Scientist: How does a binder grip a surface where oily side chains lie among charged ones, covering the former without stranding the latter away from water? The target is a Deinococcus protein containing a methylated-DNA-[protein]-cysteine S-methyltransferase DNA binding domain.

Target sequence: MKYTGTSMDEAFKKAVVQVVLGIPYGQTMSYGGVALEAGYPGYARHVGNLLAGLSEDDAFEVPWHRVINRSRGISTYRRGIGDLQRKLLVAEGVTFKGEKIAKEHFLG

Starting minibinder, 81 residues: MAKFNDNMTEEQKQKQLKAINEWIDEQLEEYKDSEPGRQYLSGLRPLLKGMVYGDLSPEEREEAAERYREGKRRLKEEEAQ

Colleague: The structures and outcomes here all come from a computational model, so they are plausible predictions that no measurement has confirmed.

Scientist: In the binder's opening loop, A2 grazes target L21, and F4 rests on target P63 and H65. Is A2F/F4R a gain or a loss for binding?

Colleague: A predicted wash, so the starting design stays. The binder shifts, with F2 reaching target V17 and D58 while R4 only brushes target E61. New contacts may offset lost ones.

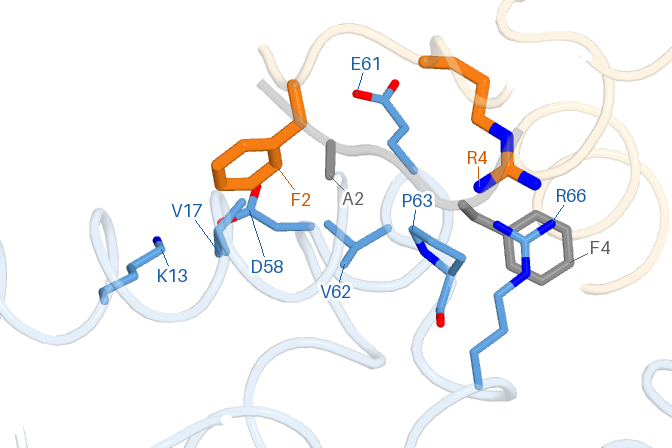
A2F/F4R near target V17, D58 and E61, with the old binder overlaid on the new pose, old side chains gray, new ones orange and target residues blue. Here and below, any dashes link polar atoms that lie close in one sampled model; the text goes by what most predictions agree on, which may be fewer bonds.

Scientist: Binder Y68, in helix 3, lies against target E56 and F60. Changing it along with F4, is F4M/Y68F a good idea or a bad one?

Colleague: Neither, really; predicted binding holds steady. The pose shifts and M4 hardly meets the target, but F68 keeps both partners and adds target S55, suggesting the hydroxyl is dispensable.

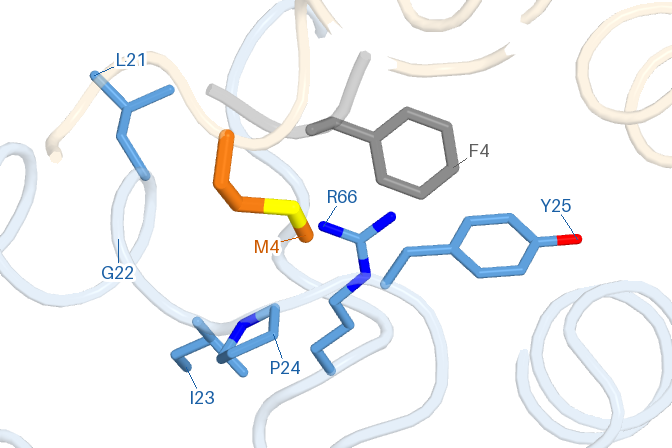
F4M near target L21 and R66, with the old binder overlaid on the new pose.

Scientist: In binder helix 1, Q16 hydrogen-bonds to target E92 and the L88 backbone, while W23 covers target D83, L84 and K87. In helix 2, L44 touches target F60. Rate Q16M/W23M/L44V: helps, hurts or neutral?

Colleague: It hurts, in the model. The binder shifts: M16 touches target E92 without those hydrogen bonds, M23 loses target D83, and V44 has no stable contact. Smaller side chains at 23 and 44 may leave the interface underfilled.

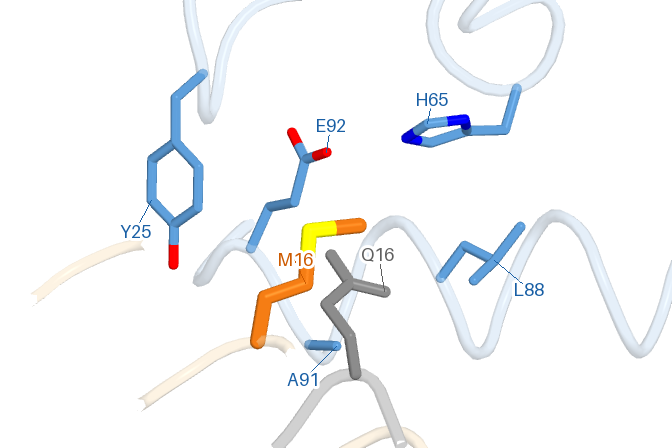
Q16M near target L88, A91 and E92.

Scientist: Binder A19 touches target K87, while L47 and L48 in helix 2 meet target F60, with L48 also on target L84. What happens to binding with A19Y/L47M/L48E?

Colleague: Predicted binding falls sharply, and the binder cannot be placed reliably. A carboxylate between two oily target residues is a plausible cause, though the changes are not separated.

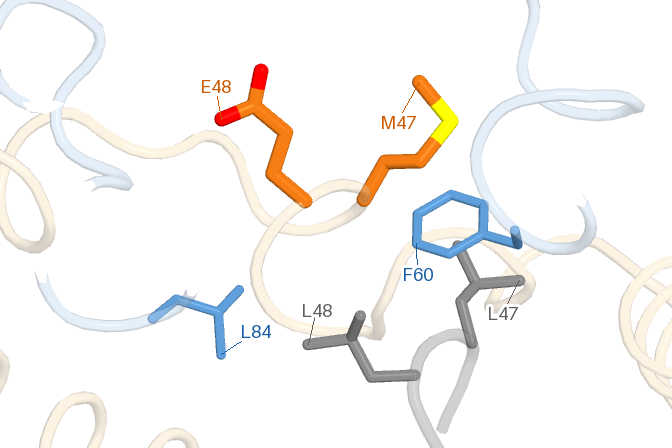
L47M/L48E near target F60 and L84, with the mutant overlaid on the earlier pose.

Scientist: Binder E26, in helix 1, forms a salt bridge with target K87. Changing it with the same two loop residues, is A2L/F4Y/E26Y a gain or a loss?

Colleague: Seemingly neither, as computed. L2 grazes target L21, Y4 lies on target P63, H65 and R66, and Y26 has no lasting partner. Either the bridge matters little or the loop compensates.

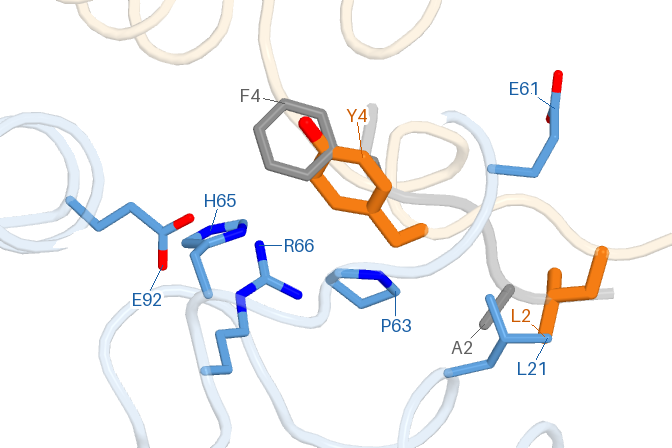
A2L/F4Y near target L21, P63, H65 and R66.

Scientist: In binder helix 3, R61 hydrogen-bonds to the backbone of target E56 and R69 pairs with its charge. Binder Q16 bonds to target L88 and E92. Q16D/R61N/R69Y: good idea or bad?

Colleague: Bad idea; predicted binding drops steeply, with no dependable pose. Removing two positive charges near target E56 and adding a negative one near target E92 may spoil the charge match.

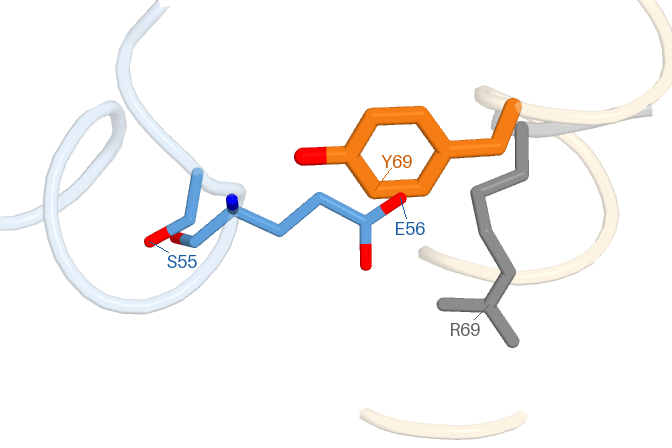
R69Y near target S55 and E56, with the mutant overlaid on the earlier pose.

Scientist: Binder L48 spans target F60 and L84, and binder Y68 spans target E56 and F60. How does L48V/Y68H rate?

Colleague: It hurts predicted binding. V48 retains only target F60, H68 just skims target E56, and binder R61 and R69 let go of that glutamate. Both replacements may be too small to span their partners.

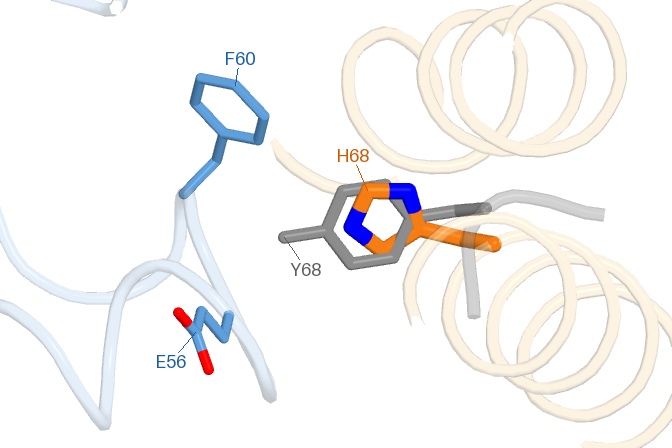
Y68H near target E56 and F60.

Scientist: Binder M51, in helix 2, rests on target F60. Binder A65 grazes target E56, the salt-bridge partner of binder R69. What does M51Q/A65P/R69W do?

Colleague: Modelled binding decreases greatly. Q51 still meets target F60, and P65 and W69 touch target E56, but the bridge is gone. Proline may also strain helix 3, and glutamine is a more polar neighbour for an aromatic ring.

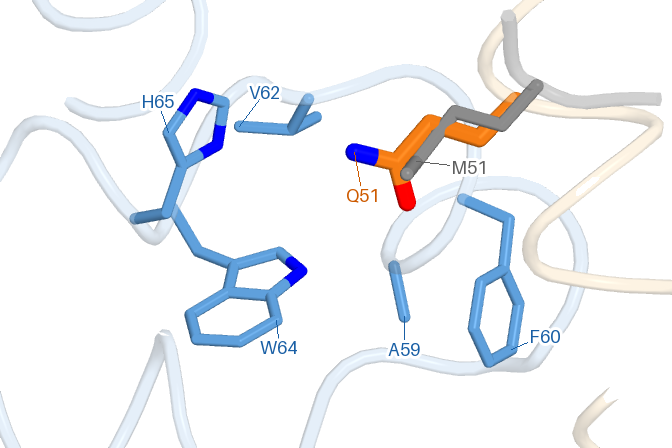
M51Q near target F60 and W64.

Scientist: Binder L44 touches target F60, while K76, in helix 3, has no steady partner. Is L44M/K76E a gain or a loss?

Colleague: A predicted gain, making this the best design so far. M44 stays on target F60, binder E76 and E79 both pair with target R79, and binder W23 adds a hydrogen bond to the target G80 backbone. The charge reversal plausibly suits that arginine, but methionine may contribute too.

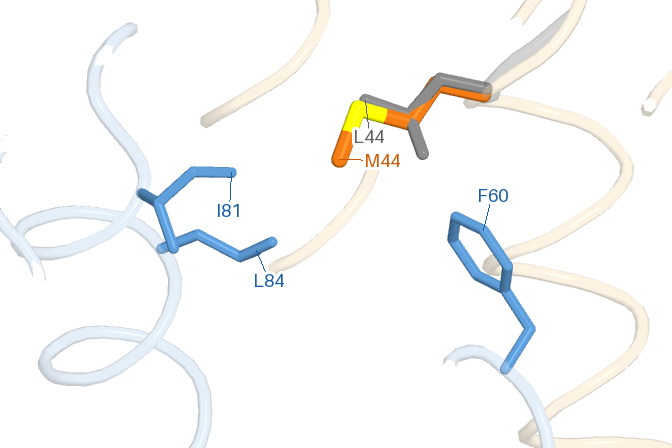
L44M near target F60, I81 and L84.

Scientist: With L44M/K76E carried forward, binder Q12 in helix 1 touches target Y25, W23 bonds to target G80, and E76 pairs with target R79. Is Q12E/W23Y/E76K a good idea or a bad one?

Colleague: Bad; expected binding drops a long way. E12 keeps its contact and Y23 keeps the hydrogen bond, though it loses target I81. Both bridges to target R79 vanish, which suggests the charge at 76 matters.

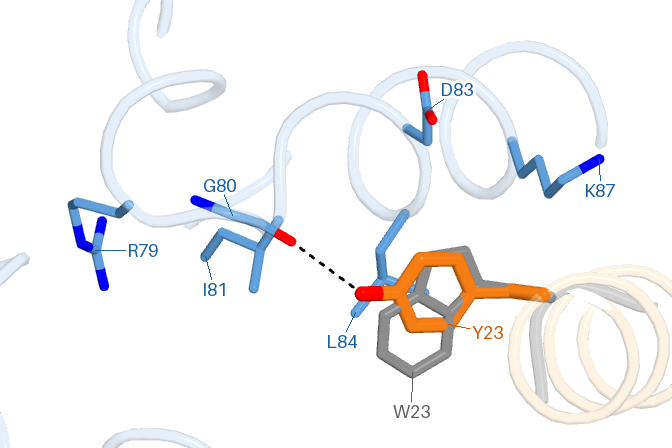
W23Y near target G80, I81, L84 and K87.

Scientist: Binder F4 now lies on target P63, H65 and R66, W23 on the target stretch from G80 to K87, and L47 on target F60. Does F4R/W23Y/L47E help, hurt or do neither?

Colleague: It hurts badly in the prediction, leaving no trustworthy pose to inspect. F4R is tolerated in another mutant, so suspicion falls on the smaller ring at 23 and the charge beside target F60.

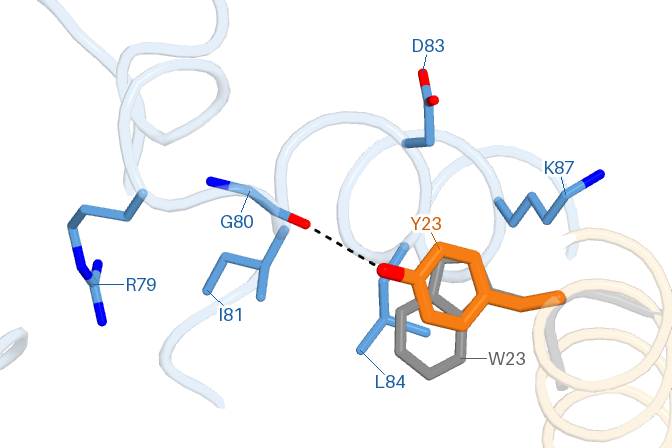
W23Y near target G80, D83, L84 and K87.

Scientist: Binder R61 now pairs with target E61, while F4 and L47 sit as just described. What happens with F4K/L47Y/R61Y?

Colleague: Computed binding decreases sharply. K4 touches target E61, and Y47 and Y61 both reach target F60, but binder L48 and M51 lose it. The bulky rings may displace a better-fitting arrangement.

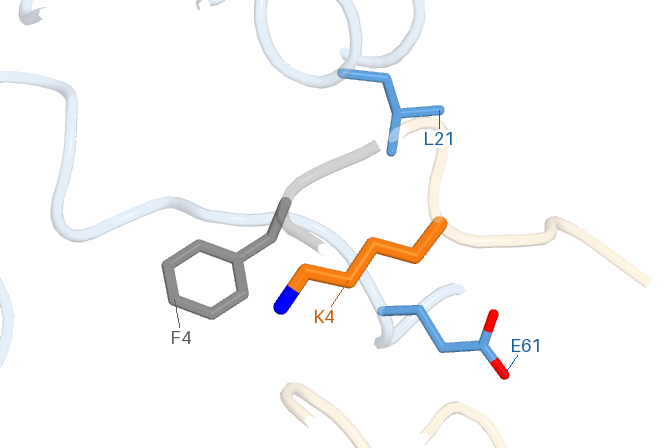
F4K near target L21 and E61, with the old binder overlaid on the new pose.

Scientist: Binder W23 covers target G80, I81, D83, L84 and K87. One helical turn along, Q27 brushes target R79 and G80. Is W23M/Q27E a gain or a loss?

Colleague: A large predicted loss, with no reliable placement. Methionine lacks tryptophan's broad face and hydrogen-bond donor, which may explain it, although Q27E could share the blame.

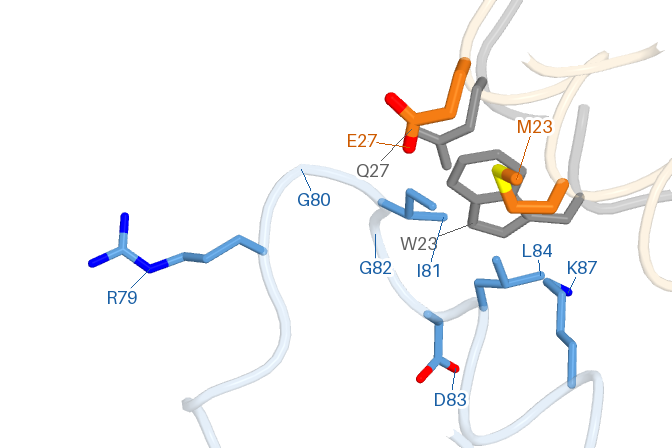
W23M/Q27E near target R79, G80, D83 and L84.

Scientist: Binder Q27 and, in helix 2, Y40 both skim target R79. Binder E79 forms salt bridges with target R78 and R79. Q27L/Y40W/E79Q: good idea or bad?

Colleague: Bad idea; modelled binding is much weaker. None of the new side chains holds a contact, and binder W23 loses its packing against target G80. Losing the charge that pairs with both arginines is a likely contributor.

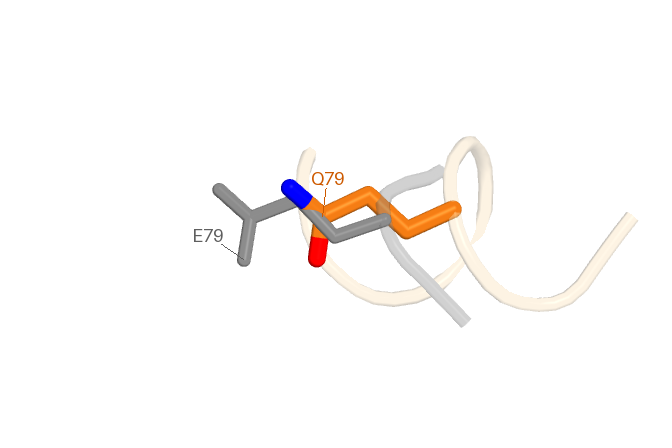
E79Q, with the old binder overlaid on the new pose and no target residue near enough to draw.

Scientist: Binder F4 rests on target P63, H65 and R66, Q16 hydrogen-bonds to target E92, and G50 in helix 2 has no stable contact. Rate F4M/Q16L/G50N.

Colleague: It helps predicted binding and becomes the best design so far. M4 keeps the same partners, L16 nestles against target L88 and E92, and N50 remains unengaged. Leucine meeting leucine may be worth more than the lost hydrogen bond, though no change is isolated.

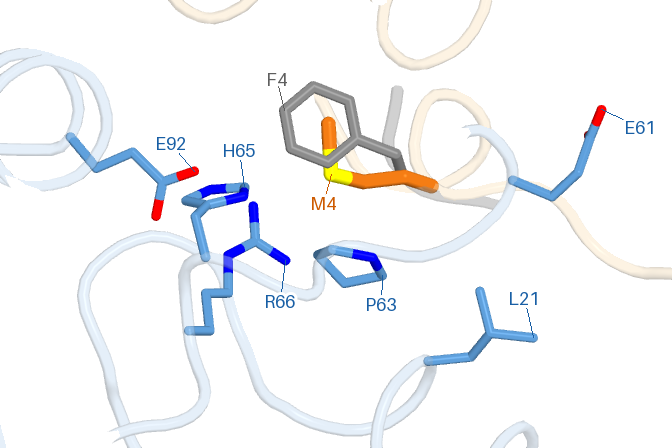
F4M near target P63, H65 and R66.

Scientist: With those three also carried forward, binder M4 covers target P63, H65 and R66, and Q12 touches target Y25. What happens with M4I/Q12Y?

Colleague: Binding is predicted to decrease. I4 keeps only target P63, while Y12 stays on target Y25. Branched isoleucine may fit poorly, but other mutants shed contacts at 4 harmlessly, so the tyrosine may be responsible.

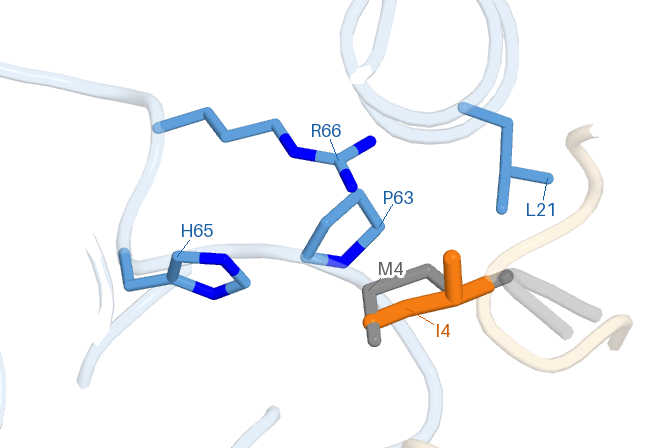
M4I near target P63, H65 and R66.

Scientist: Starting from those same two residues and contacts, is M4R/Q12E a gain or a loss?

Colleague: A wash in the model, so it is not kept. E12 touches target Y25, and R4 touches target P63 close to the positive target R66. A new salt bridge from binder D6 to that arginine may offset the repulsion.

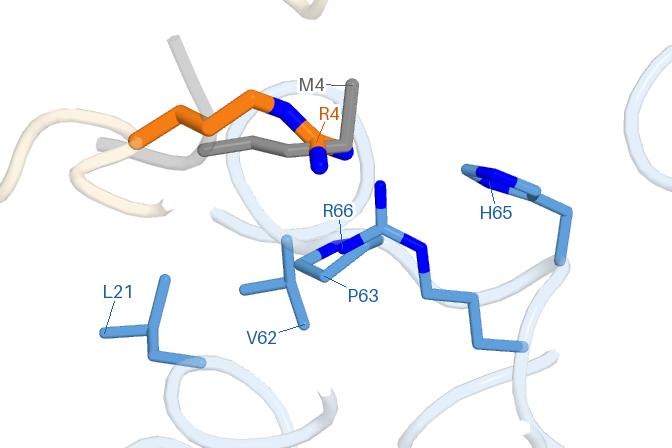
M4R near target P63 and R66.

Scientist: Binder L16 lies against target L88 and E92, M44 against target F60, and M4 as before. Is M4R/L16Q/M44L a good idea or a bad one?

Colleague: Bad; predicted binding drops. R4 has no steady partner, Q16 trades packing for a hydrogen bond to target E92, and L44 still meets target F60. Since arginine at 4 can be tolerated, one or both reversions probably carry the cost.

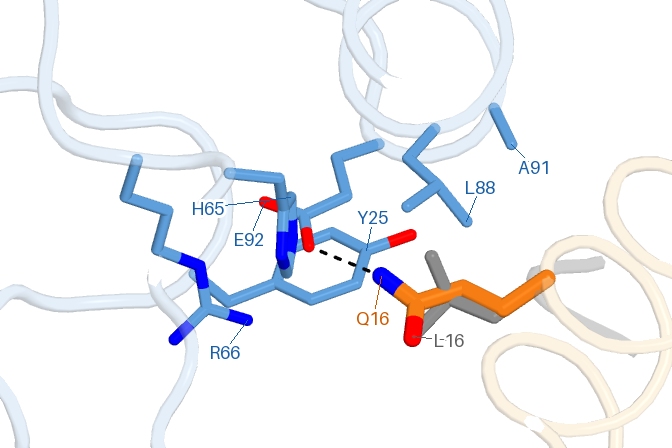
L16Q near target L88 and E92.

Scientist: Take binder L16 again, on target L88 and E92, and binder E76, paired with target R79. Does L16F/E76W help, hurt or do neither?

Colleague: It hurts, as computed. F16 adds target H65, but binder I20 loses target L88, and W76 leans on target R79 without a salt bridge. Crowding near 16, the missing charge, or both could explain it.

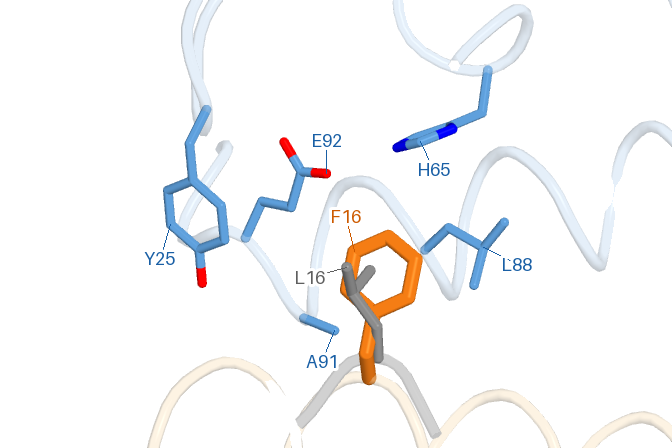
L16F near target H65, L88 and E92.

Scientist: Which design is best overall?

Colleague: The one carrying F4M/Q16L/L44M/G50N/K76E. It is predicted to bind far better than the start, with a confidently modelled interface.

Final sequence: MAKMNDNMTEEQKQKLLKAINEWIDEQLEEYKDSEPGRQYLSGMRPLLKNMVYGDLSPEEREEAAERYREGKRRLEEEEAQ

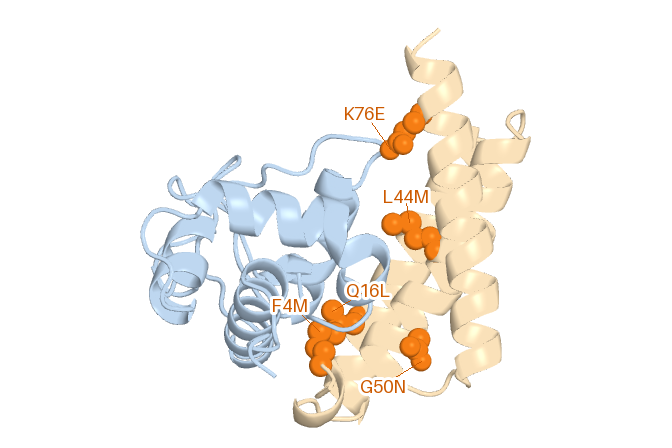
The whole final complex, with the target pale blue, the binder pale orange and side chains that differ from the start as orange spheres.

Scientist: What does this target want from a binder?

Colleague: The predictions favor an oily centre bordered by matching charges, though the changes come in groups, so individual roles are inferred. Binder M44, L47, L48, M51 and Y68 surround target F60. Tryptophan at binder position 23 covers target I81 and L84 while bonding to the G80 backbone, and leucine at 16 suits target L88. At the edge, glutamates at binder 76 and 79 pair with the target's R78 and R79 loop, while binder R61, R69 and K72 meet target E61, D57 and E56, respectively. Binder position 4 is more forgiving.

The predictions disfavor putting charges into the cluster around target F60, shrinking binder W23 or L48, crowding position 47 with a ring, and removing the charges that face the target's arginine loop.